The target is a bacterial DUF3575 domain-containing protein, shown here in a sequence that may cover only one domain: MKKLILFIVFFTITASSFAQMKVFLRYTPEKSEVLPTITYFGKKKISDKFHLAIYTLVNKRFSEALVGFTYAPKKWIKIGLSSGIENNAISPVGYRFGSSLWLGKGKNSLFSIFEKGDGSKNFFYKTTYKYKISNRIHLGLVAWRYHGLGPLVFYNIEKIDSTLWITPLYDFEFEVARIVVGTTIRF

The starting design is a 67-residue minibinder: DEEVVKKFAAGELTAEELIKVIEEAEKSGASPKAIAEFLERLEDLATTPEQYYVVAKGYKNNYFPFR

This is the structural model for those sequences.
Amino acid sequence: MKKLILFIVFFTITASSFAQMKVFLRYTPEKSEVLPTITYFGKKKISDKFHLAIYTLVNKRFSEALVGFTYAPKKWIKIGLSSGIENNAISPVGYRFGSSLWLGKGKNSLFSIFEKGDGSKNFFYKTTYKYKISNRIHLGLVAWRYHGLGPLVFYNIEKIDSTLWITPLYDFEFEVARIVVGTTIRF
Amino acid sequence: DEEVVKKFAAGELTAEELIKVIEEAEKSGASPKAIAEFLERLEDLATTPEQYYVVAKGYKNNYFPFR
Repeated sequence: MKKLILFIVFFTITASSFAQMKVFLRYTPEKSEVLPTITYFGKKKISDKFHLAIYTLVNKRFSEALVGFTYAPKKWIKIGLSSGIENNAISPVGYRFGSSLWLGKGKNSLFSIFEKGDGSKNFFYKTTYKYKISNRIHLGLVAWRYHGLGPLVFYNIEKIDSTLWITPLYDFEFEVARIVVGTTIRF
Repeated sequence: DEEVVKKFAAGELTAEELIKVIEEAEKSGASPKAIAEFLERLEDLATTPEQYYVVAKGYKNNYFPFR
């Protein structure tokens, strides 16, 4: 399984017309826990309105690989659908479905992801609202299952096409405060 | 419920008892935090493939905070 995930990531990197890698740490002070995560998103243009897409995520307890499409009927909306596999570190490989919505106009954007795997409560959401103060600084709000609800600050480094970001969060399901710090690197 | 909490805190629950506790907690709508704590303990106690399967399904049916 780990070898297949690595192959999919490598293939997408070499075939993609756009790629983005995120590396982030989730810190939970009450539990003294740090969880590193790496994600990869790649897409390749099929037509004016359609891209093939691949998304992968890996950390010590969870991994997934999803393949699918994005559809952009207008410049202000992009819709994604995907399916693939997930691996919990203690269970067999499972099935996973994903969807996404991006809305954007002017300085405002909204990006939402929803995923559903096998199991009655094996779902995931992450919704981010973002406001562009300047090319360098964006502010946001995020609702992120398993991480929490809170504000986001983005600091863009245009020279290397990268973004540093930080989000203090409260996780209402697990009843803990968390903080996530990360970087997004674009290729 | 109180006796279960006392036994859990004391580390006195067996894996089999904890499986039953988790089932009851799911049916009664216990908090995600409580169920996750029970599942973490079961993961620590598990020694058989069947017990690990219960842990894996428990996470998928409740809360697996690593996505």

The site spans several strands of the target and their adjoining loops, mixing aromatic side chains such as Phe62, Tyr146 and Phe174 with charged ones such as Arg61 and Asp118. The binder meets it with its third and fourth helices and its C-terminal tail. All structures here are computed, as is every judgment that a swap raises, lowers or preserves binding. Each variant is compared with the baseline, the best design up to that point.

With N61W, F64T, F66D and R67Y together, predicted affinity is severely compromised, and the binder has no reliable placement. In the baseline, its Asn61 hydrogen-bonds to target Ser120, its Phe64 and Phe66 lie against target Arg61, and its Arg67 pairs with target Glu64 and Glu115. Losing both phenyl rings and the charge plausibly strips the tail of its hold, although no single swap can be blamed.

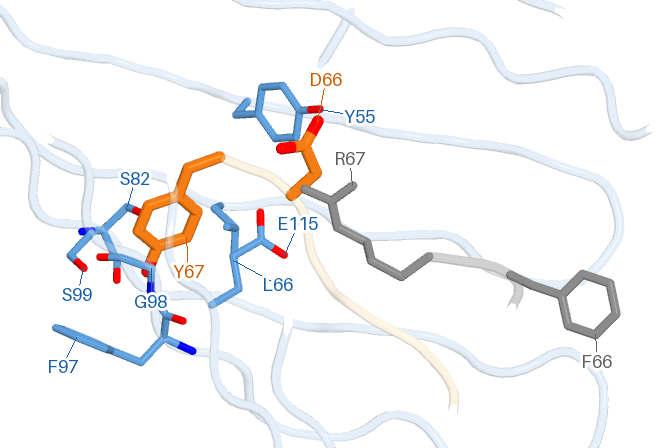
R67Y and F66D, with the variant laid onto the earlier pose near target Tyr55, Phe97 and Glu115; old side chains are gray, new ones orange and target residues blue. In every panel, a dashed line is a polar contact in that particular model; some don't hold up in repeat predictions, and the text doesn't count them.

If F66P is applied alone, binding is expected to go down. The binder's Phe66 rests on target Leu35 and Arg61, and its backbone hydrogen-bonds to target Asn59. Proline lacks both the aromatic ring and an amide hydrogen, which may explain why the variant finds no settled pose.

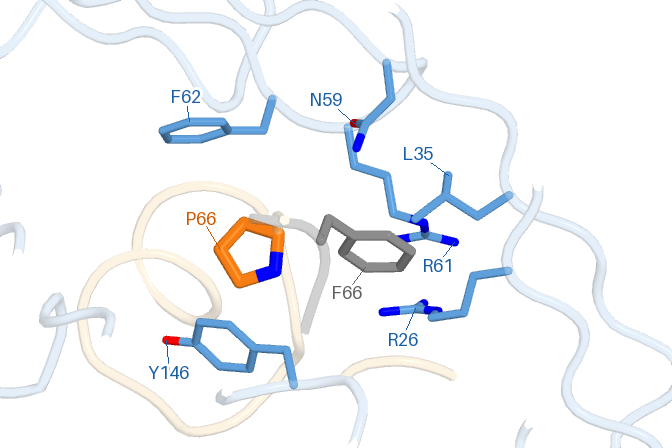
F66P beside target Leu35, Asn59 and Arg61.

For N61Y, the computed verdict is worsened binding, with an uncertain placement. The small amide of binder Asn61 hydrogen-bonds to the backbone of target Ser120, and a bulky ring probably cannot approach that loop in the same way.

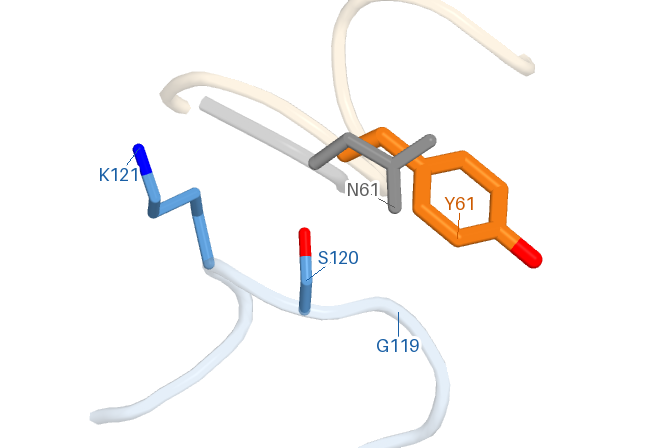
N61Y beside target Gly119, Ser120 and Lys121.

Upon E43A, the complex is predicted to form less readily, and no dependable pose emerges. Glu43, in the binder's third helix, makes a salt bridge with target Arg61. Alanine cannot, so the pairing may help hold this starting arrangement.

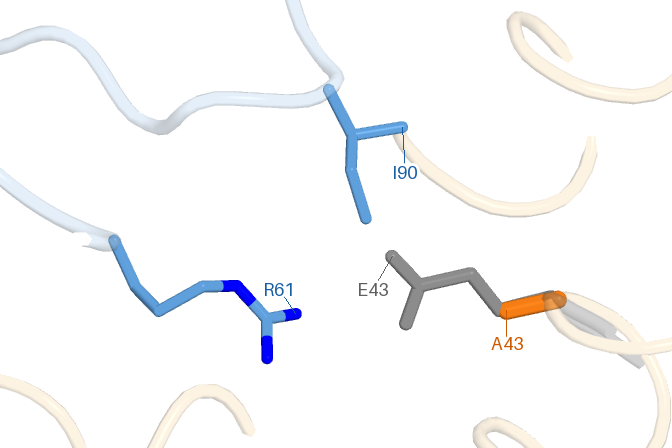
E43A near target Arg61 and Ile90.

The combination of A36H, N61Q, Y63M and R67V is predicted to favor binding, and becomes the baseline. The binder shifts on the target. Its Met63 lies among target Phe62, Arg96, Asn122 and Phe124, whereas Tyr63 lay against Lys121, Arg145 and Glu173. Binder Val67 packs on target Tyr146 and Phe174 and hydrogen-bonds to Arg26 through its backbone, giving up the arginine's salt bridges but also its proximity to the like-charged target Arg96. Binder Gln61 pairs backbone to backbone with target Lys121 and Asn122, while binder His36 stays on target Phe174, as alanine did.

Unchanged residues move too. The binder's Phe66 enters the largely aromatic patch that Arg67 occupied, around target Leu57, Phe62, Phe124 and Tyr146, and its Phe64 moves onto target Tyr146 and Phe174. Binder Lys33 gains a salt bridge with target Glu175, while binder Glu43 loses its own. A better match of nonpolar surfaces may account for the gain, but the credit belongs to the swaps as a group.

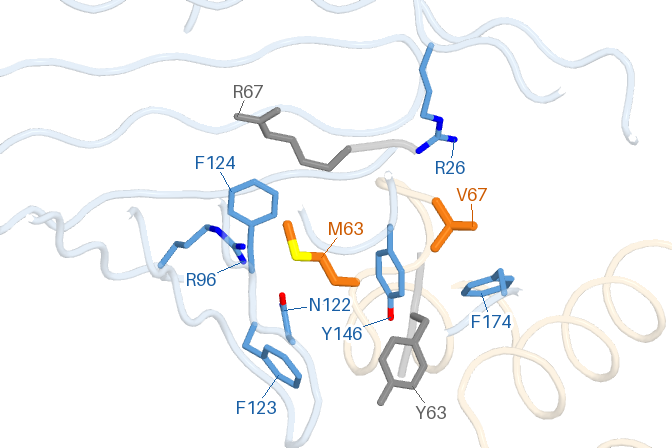
R67V and Y63M, with the old binder laid onto the new pose, near target Arg26, Arg96, Phe124 and Tyr146.

N62S yields a binder expected to grip the target less firmly. At this position, at the end of the binder's fourth helix, serine keeps the backbone hydrogen bond to target Tyr146, and binder Ala56 even gains contact with target Ser91. The contacts do not explain the decline.

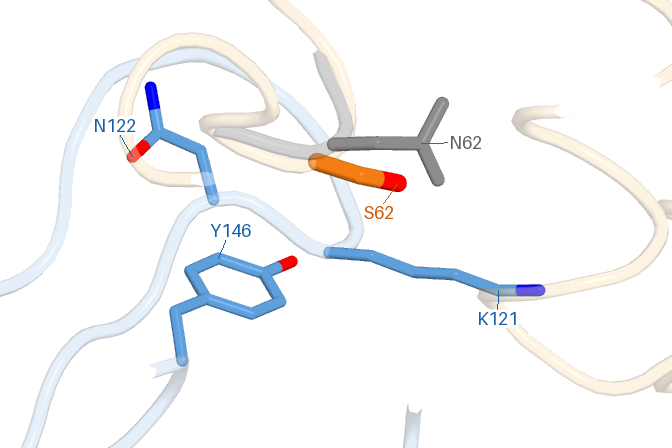
N62S near target Lys121, Asn122 and Tyr146.

With Y52R, K60L, F64Y and F66N, computed affinity falls sharply and the pose becomes unreliable. Binder Tyr52 has no steady contact to lose, but leucine cannot reproduce the salt bridge from binder Lys60 to target Asp118. The other swaps bring polar groups to the tail's aromatic contacts, a further possible cost.

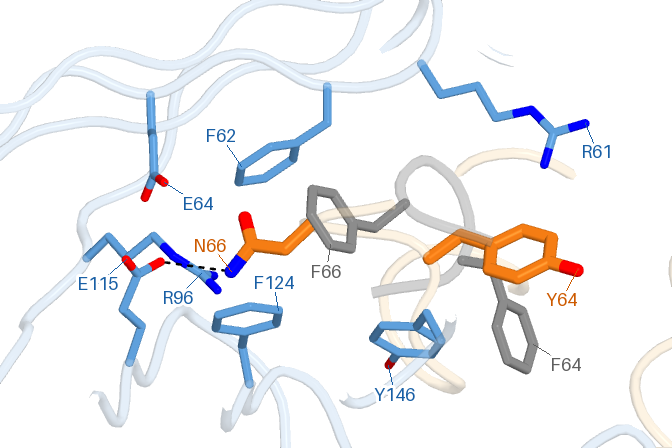
F66N and F64Y near target Phe62, Phe124 and Tyr146.

If G29Y, Y52F, N62H and F64I are applied, binding is predicted to drop steeply, with no clear placement. Binder Gly29 only grazes target Lys121, and binder Tyr52 makes no lasting contact. The more direct changes are at binder Asn62, which bonds to target Tyr146, and binder Phe64, whose flat ring may suit target Tyr146 and Phe174 better than a branched side chain.

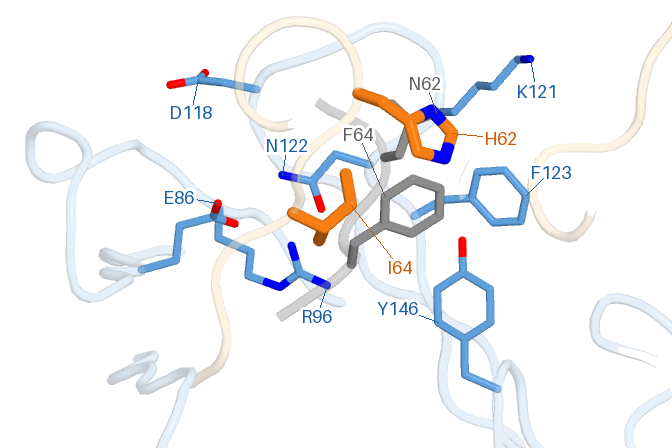
F64I and N62H, with the variant laid onto the earlier pose, near target Arg96, Asn122 and Tyr146.

For P32F, A56P, K60F and F64Y, the modelled verdict is much worsened binding, and the pose is unresolved. The binder's Pro32 normally touches target Glu173, and its Ala56 touches target Ile90. A proline within the fourth helix could distort it, and the charge of binder Lys60 is removed as well, so several causes are possible.

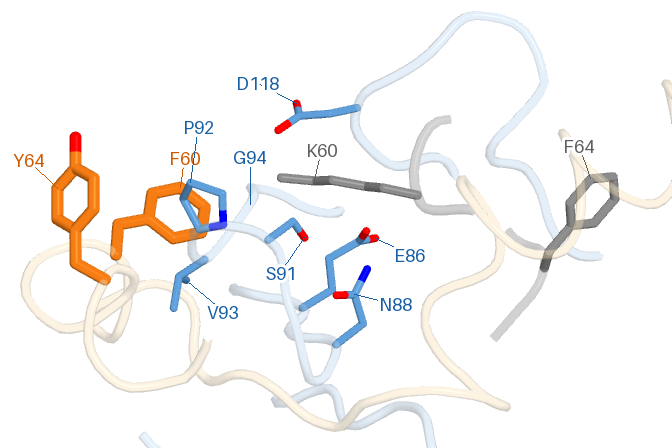
K60F and F64Y, with the variant laid onto the earlier pose, near target Glu86, Ser91 and Asp118.

Upon K7R, the complex is expected to form less readily. Neither side chain, in the binder's first helix, makes steady contact with the target. The backbone hydrogen bond from binder Lys60 to target Asn122 disappears, but the contacts do not show how this distant swap would cause that.

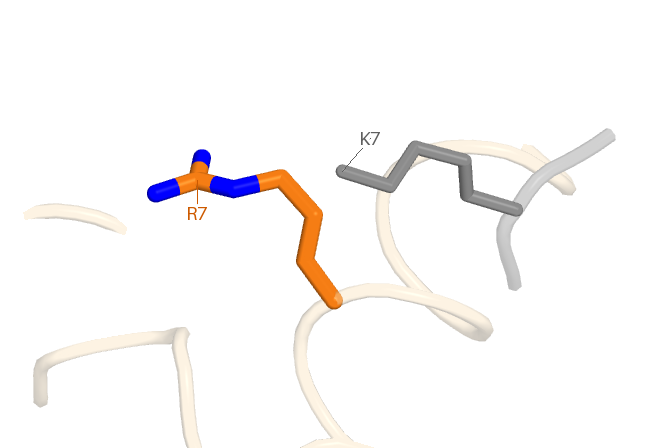
K7R, with the old binder laid onto the new pose and no target residue close enough to be drawn.

N62D is predicted to be strongly unfavorable for binding, leaving no trustworthy pose. Binder Asn62 bonds to target Tyr146 through its backbone, which aspartate could in principle also do. The new charge may be poorly tolerated, yet neutral serine also fares worse, suggesting a role for the asparagine side chain that the contacts do not reveal.

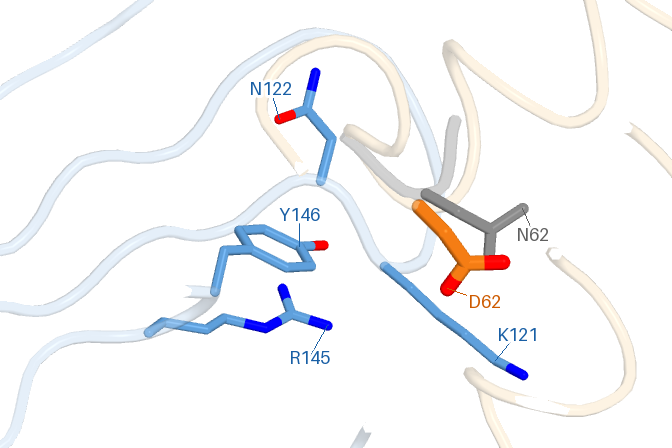
N62D near target Lys121, Arg145 and Tyr146.

Together, P32A, Q61E, M63G and P65H yield a binder expected to grip about as firmly as the baseline, and they are not carried forward. Binder Gly63 gives up most of the methionine's packing, whereas binder Glu61 adds hydrogen bonds to target Ser120. The binder's His65 touches target Phe62 in place of Arg61 and Asn88, and its Ala32 touches target Phe174 in place of Glu173. Binder Glu43 regains a salt bridge while binder Lys60 loses one, so gains and losses may roughly cancel.

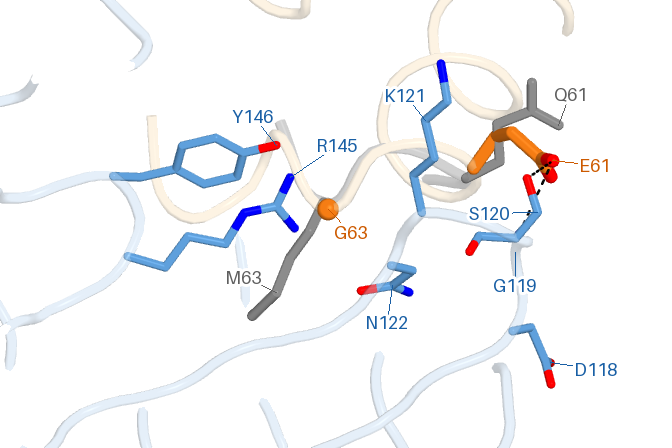
Q61E and M63G near target Gly119, Ser120, Lys121 and Asn122.

With K33Y, A56Q, F64Y and F66L, predicted affinity is heavily compromised and the placement is uncertain. Tyrosine cannot keep the salt bridge from binder Lys33 to target Glu175, glutamine adds bulk beside target Ile90, and both tail phenylalanines change. Every variant containing F64Y fares badly, but none tests it alone.

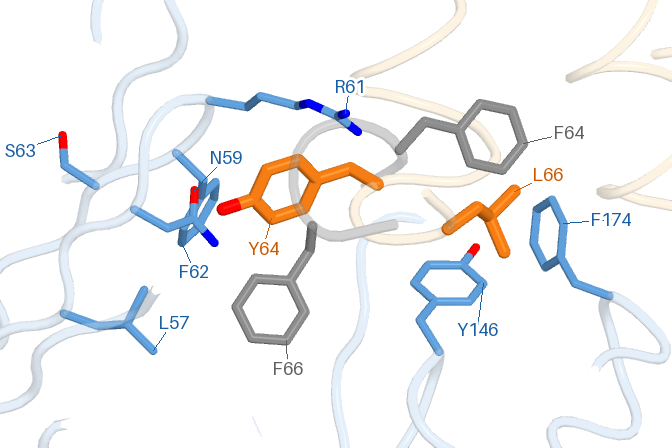
F66L and F64Y, with the variant laid onto the earlier pose, near target Leu57, Phe62, Tyr146 and Phe174.

If P65D is applied, binding is predicted to rise greatly, and this variant becomes the baseline. Binder Pro65 merely packs against target Arg61 and Asn88. Aspartate keeps those contacts, extends them to target Phe62 and Ile90, and hydrogen-bonds to the backbone of target Ala89, Ile90 and Ser91 and to the Ser91 side chain. A short carboxylate is well suited to accepting hydrogen bonds from a loop's amide groups, which likely explains the gain. Nearby, binder Lys60 trades its salt bridge with target Asp118 for one with Glu86 and gains contact with Pro92.

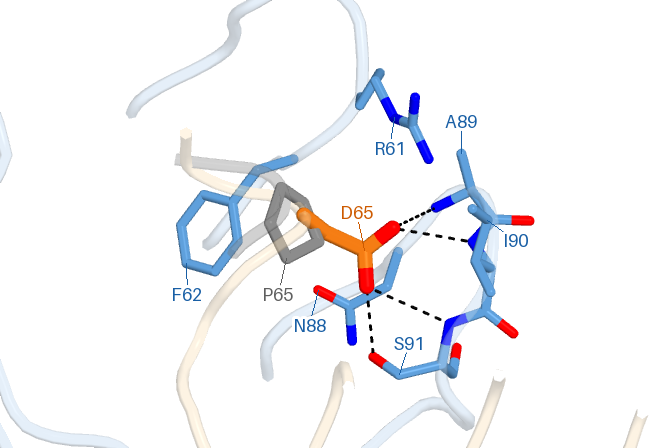
P65D beside target Asn88, Ala89, Ile90 and Ser91.

For Y59F, K60Q, D65E and F66A, the computed verdict is greatly worsened binding. Binder Glu65 keeps the negative charge but pairs with target Arg61 and abandons the loop hydrogen bonds, suggesting that length matters as well as charge. Binder Ala66 hardly reaches the aromatic patch, binder Gln60 hydrogen-bonds to target Glu86 without a salt bridge, and binder Phe59 lies on target Arg61 rather than Ile90. Their separate costs are unknown.

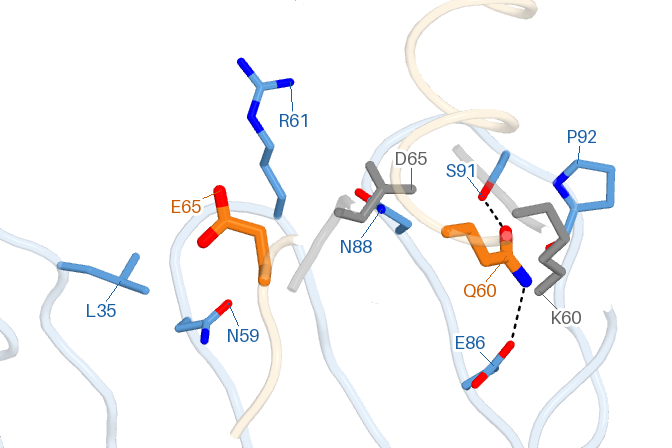
K60Q and D65E near target Arg61, Glu86, Asn88 and Ser91.

Upon I22V, Q61E, M63G and D65P, the complex is expected to form far less readily. Binder position 22 has no steady contact, and the swaps at 61 and 63 again favor the target's Ser120 loop at the expense of the methionine's packing. Because that pair appeared earlier in a neutral variant, the likeliest cause is the return of binder Pro65, which loses the hydrogen bonds to target Ala89, Ile90 and Ser91.

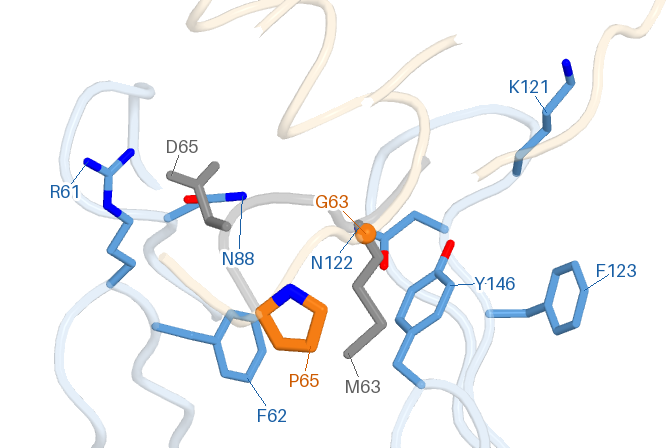
D65P and M63G near target Arg61, Phe62, Asn88 and Asn122.

The set A30S, A56E, D65Q and F66Y is predicted to be highly unfavorable for binding, with no credible pose. The binder's Ala30 and Ala56 only brush the target. More suspect are binder Gln65, longer than aspartate and uncharged, and binder Tyr66, which brings a hydroxyl to the patch around target Phe62 and Phe124.

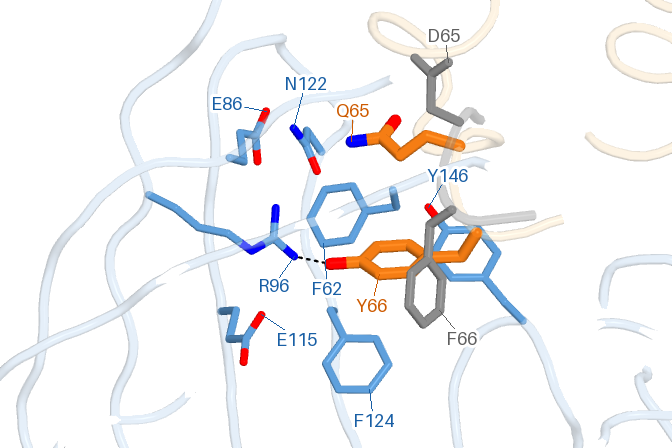
F66Y and D65Q near target Phe62, Arg96, Phe124 and Tyr146.

E43N yields a binder expected to grip much less firmly, and its placement is doubtful. In this baseline, binder Glu43 only skims target Ile90 and has no salt bridge with Arg61, so direct contacts do not explain the loss. Longer-range attraction or the stability of the third helix may be involved.

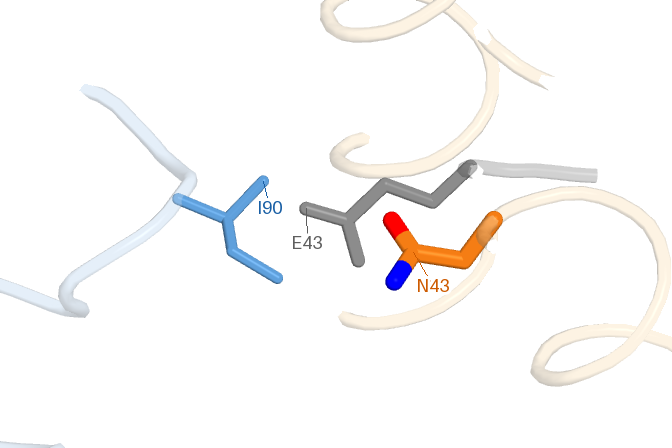
E43N near target Ile90.

The best design overall carries A36H, N61Q, Y63M, R67V and P65D. It is predicted to bind far better than the starting design, through a confidently modelled interface: DEEVVKKFAAGELTAEELIKVIEEAEKSGASPKAIHEFLERLEDLATTPEQYYVVAKGYKQNMFDFV

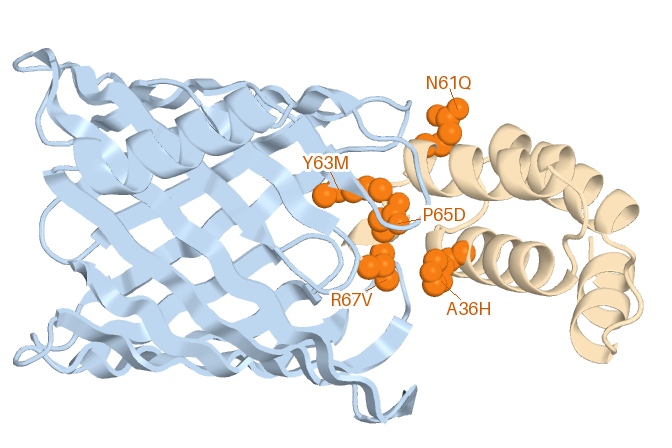
The final complex, with the target pale blue, the binder pale orange and side chains that differ from the start shown as orange spheres.

The predictions favor a binder whose fourth helix and tail carry most of the interface. The clearest preference is for aspartate at binder position 65, hydrogen-bonded to the target loop from Ala89 to Ser91. Around it, they favor binder Phe66 against target Leu57, Phe62 and Phe124, with binder Phe64 and Val67 on target Tyr146 and Phe174. Binder Met63 adds nonpolar packing, although a variant without it holds level. Binder Lys60 and Lys33 supply positive charges for target Glu86 and Glu175, and binder Gln61 and Asn62 provide backbone hydrogen bonds to target Lys121, Asn122 and Tyr146. Much of this support comes from grouped swaps and is correspondingly tentative.

Among single swaps on the binder, the predictions argue against proline at 65 or 66, tyrosine at 61, and serine or aspartate at 62. Grouped swaps also caution against longer side chains at 65 and against replacing Lys60 or either tail phenylalanine. Finally, the predictions favor keeping the binder's Glu43 and Lys7, even though these make little or no contact with the target in the final complex.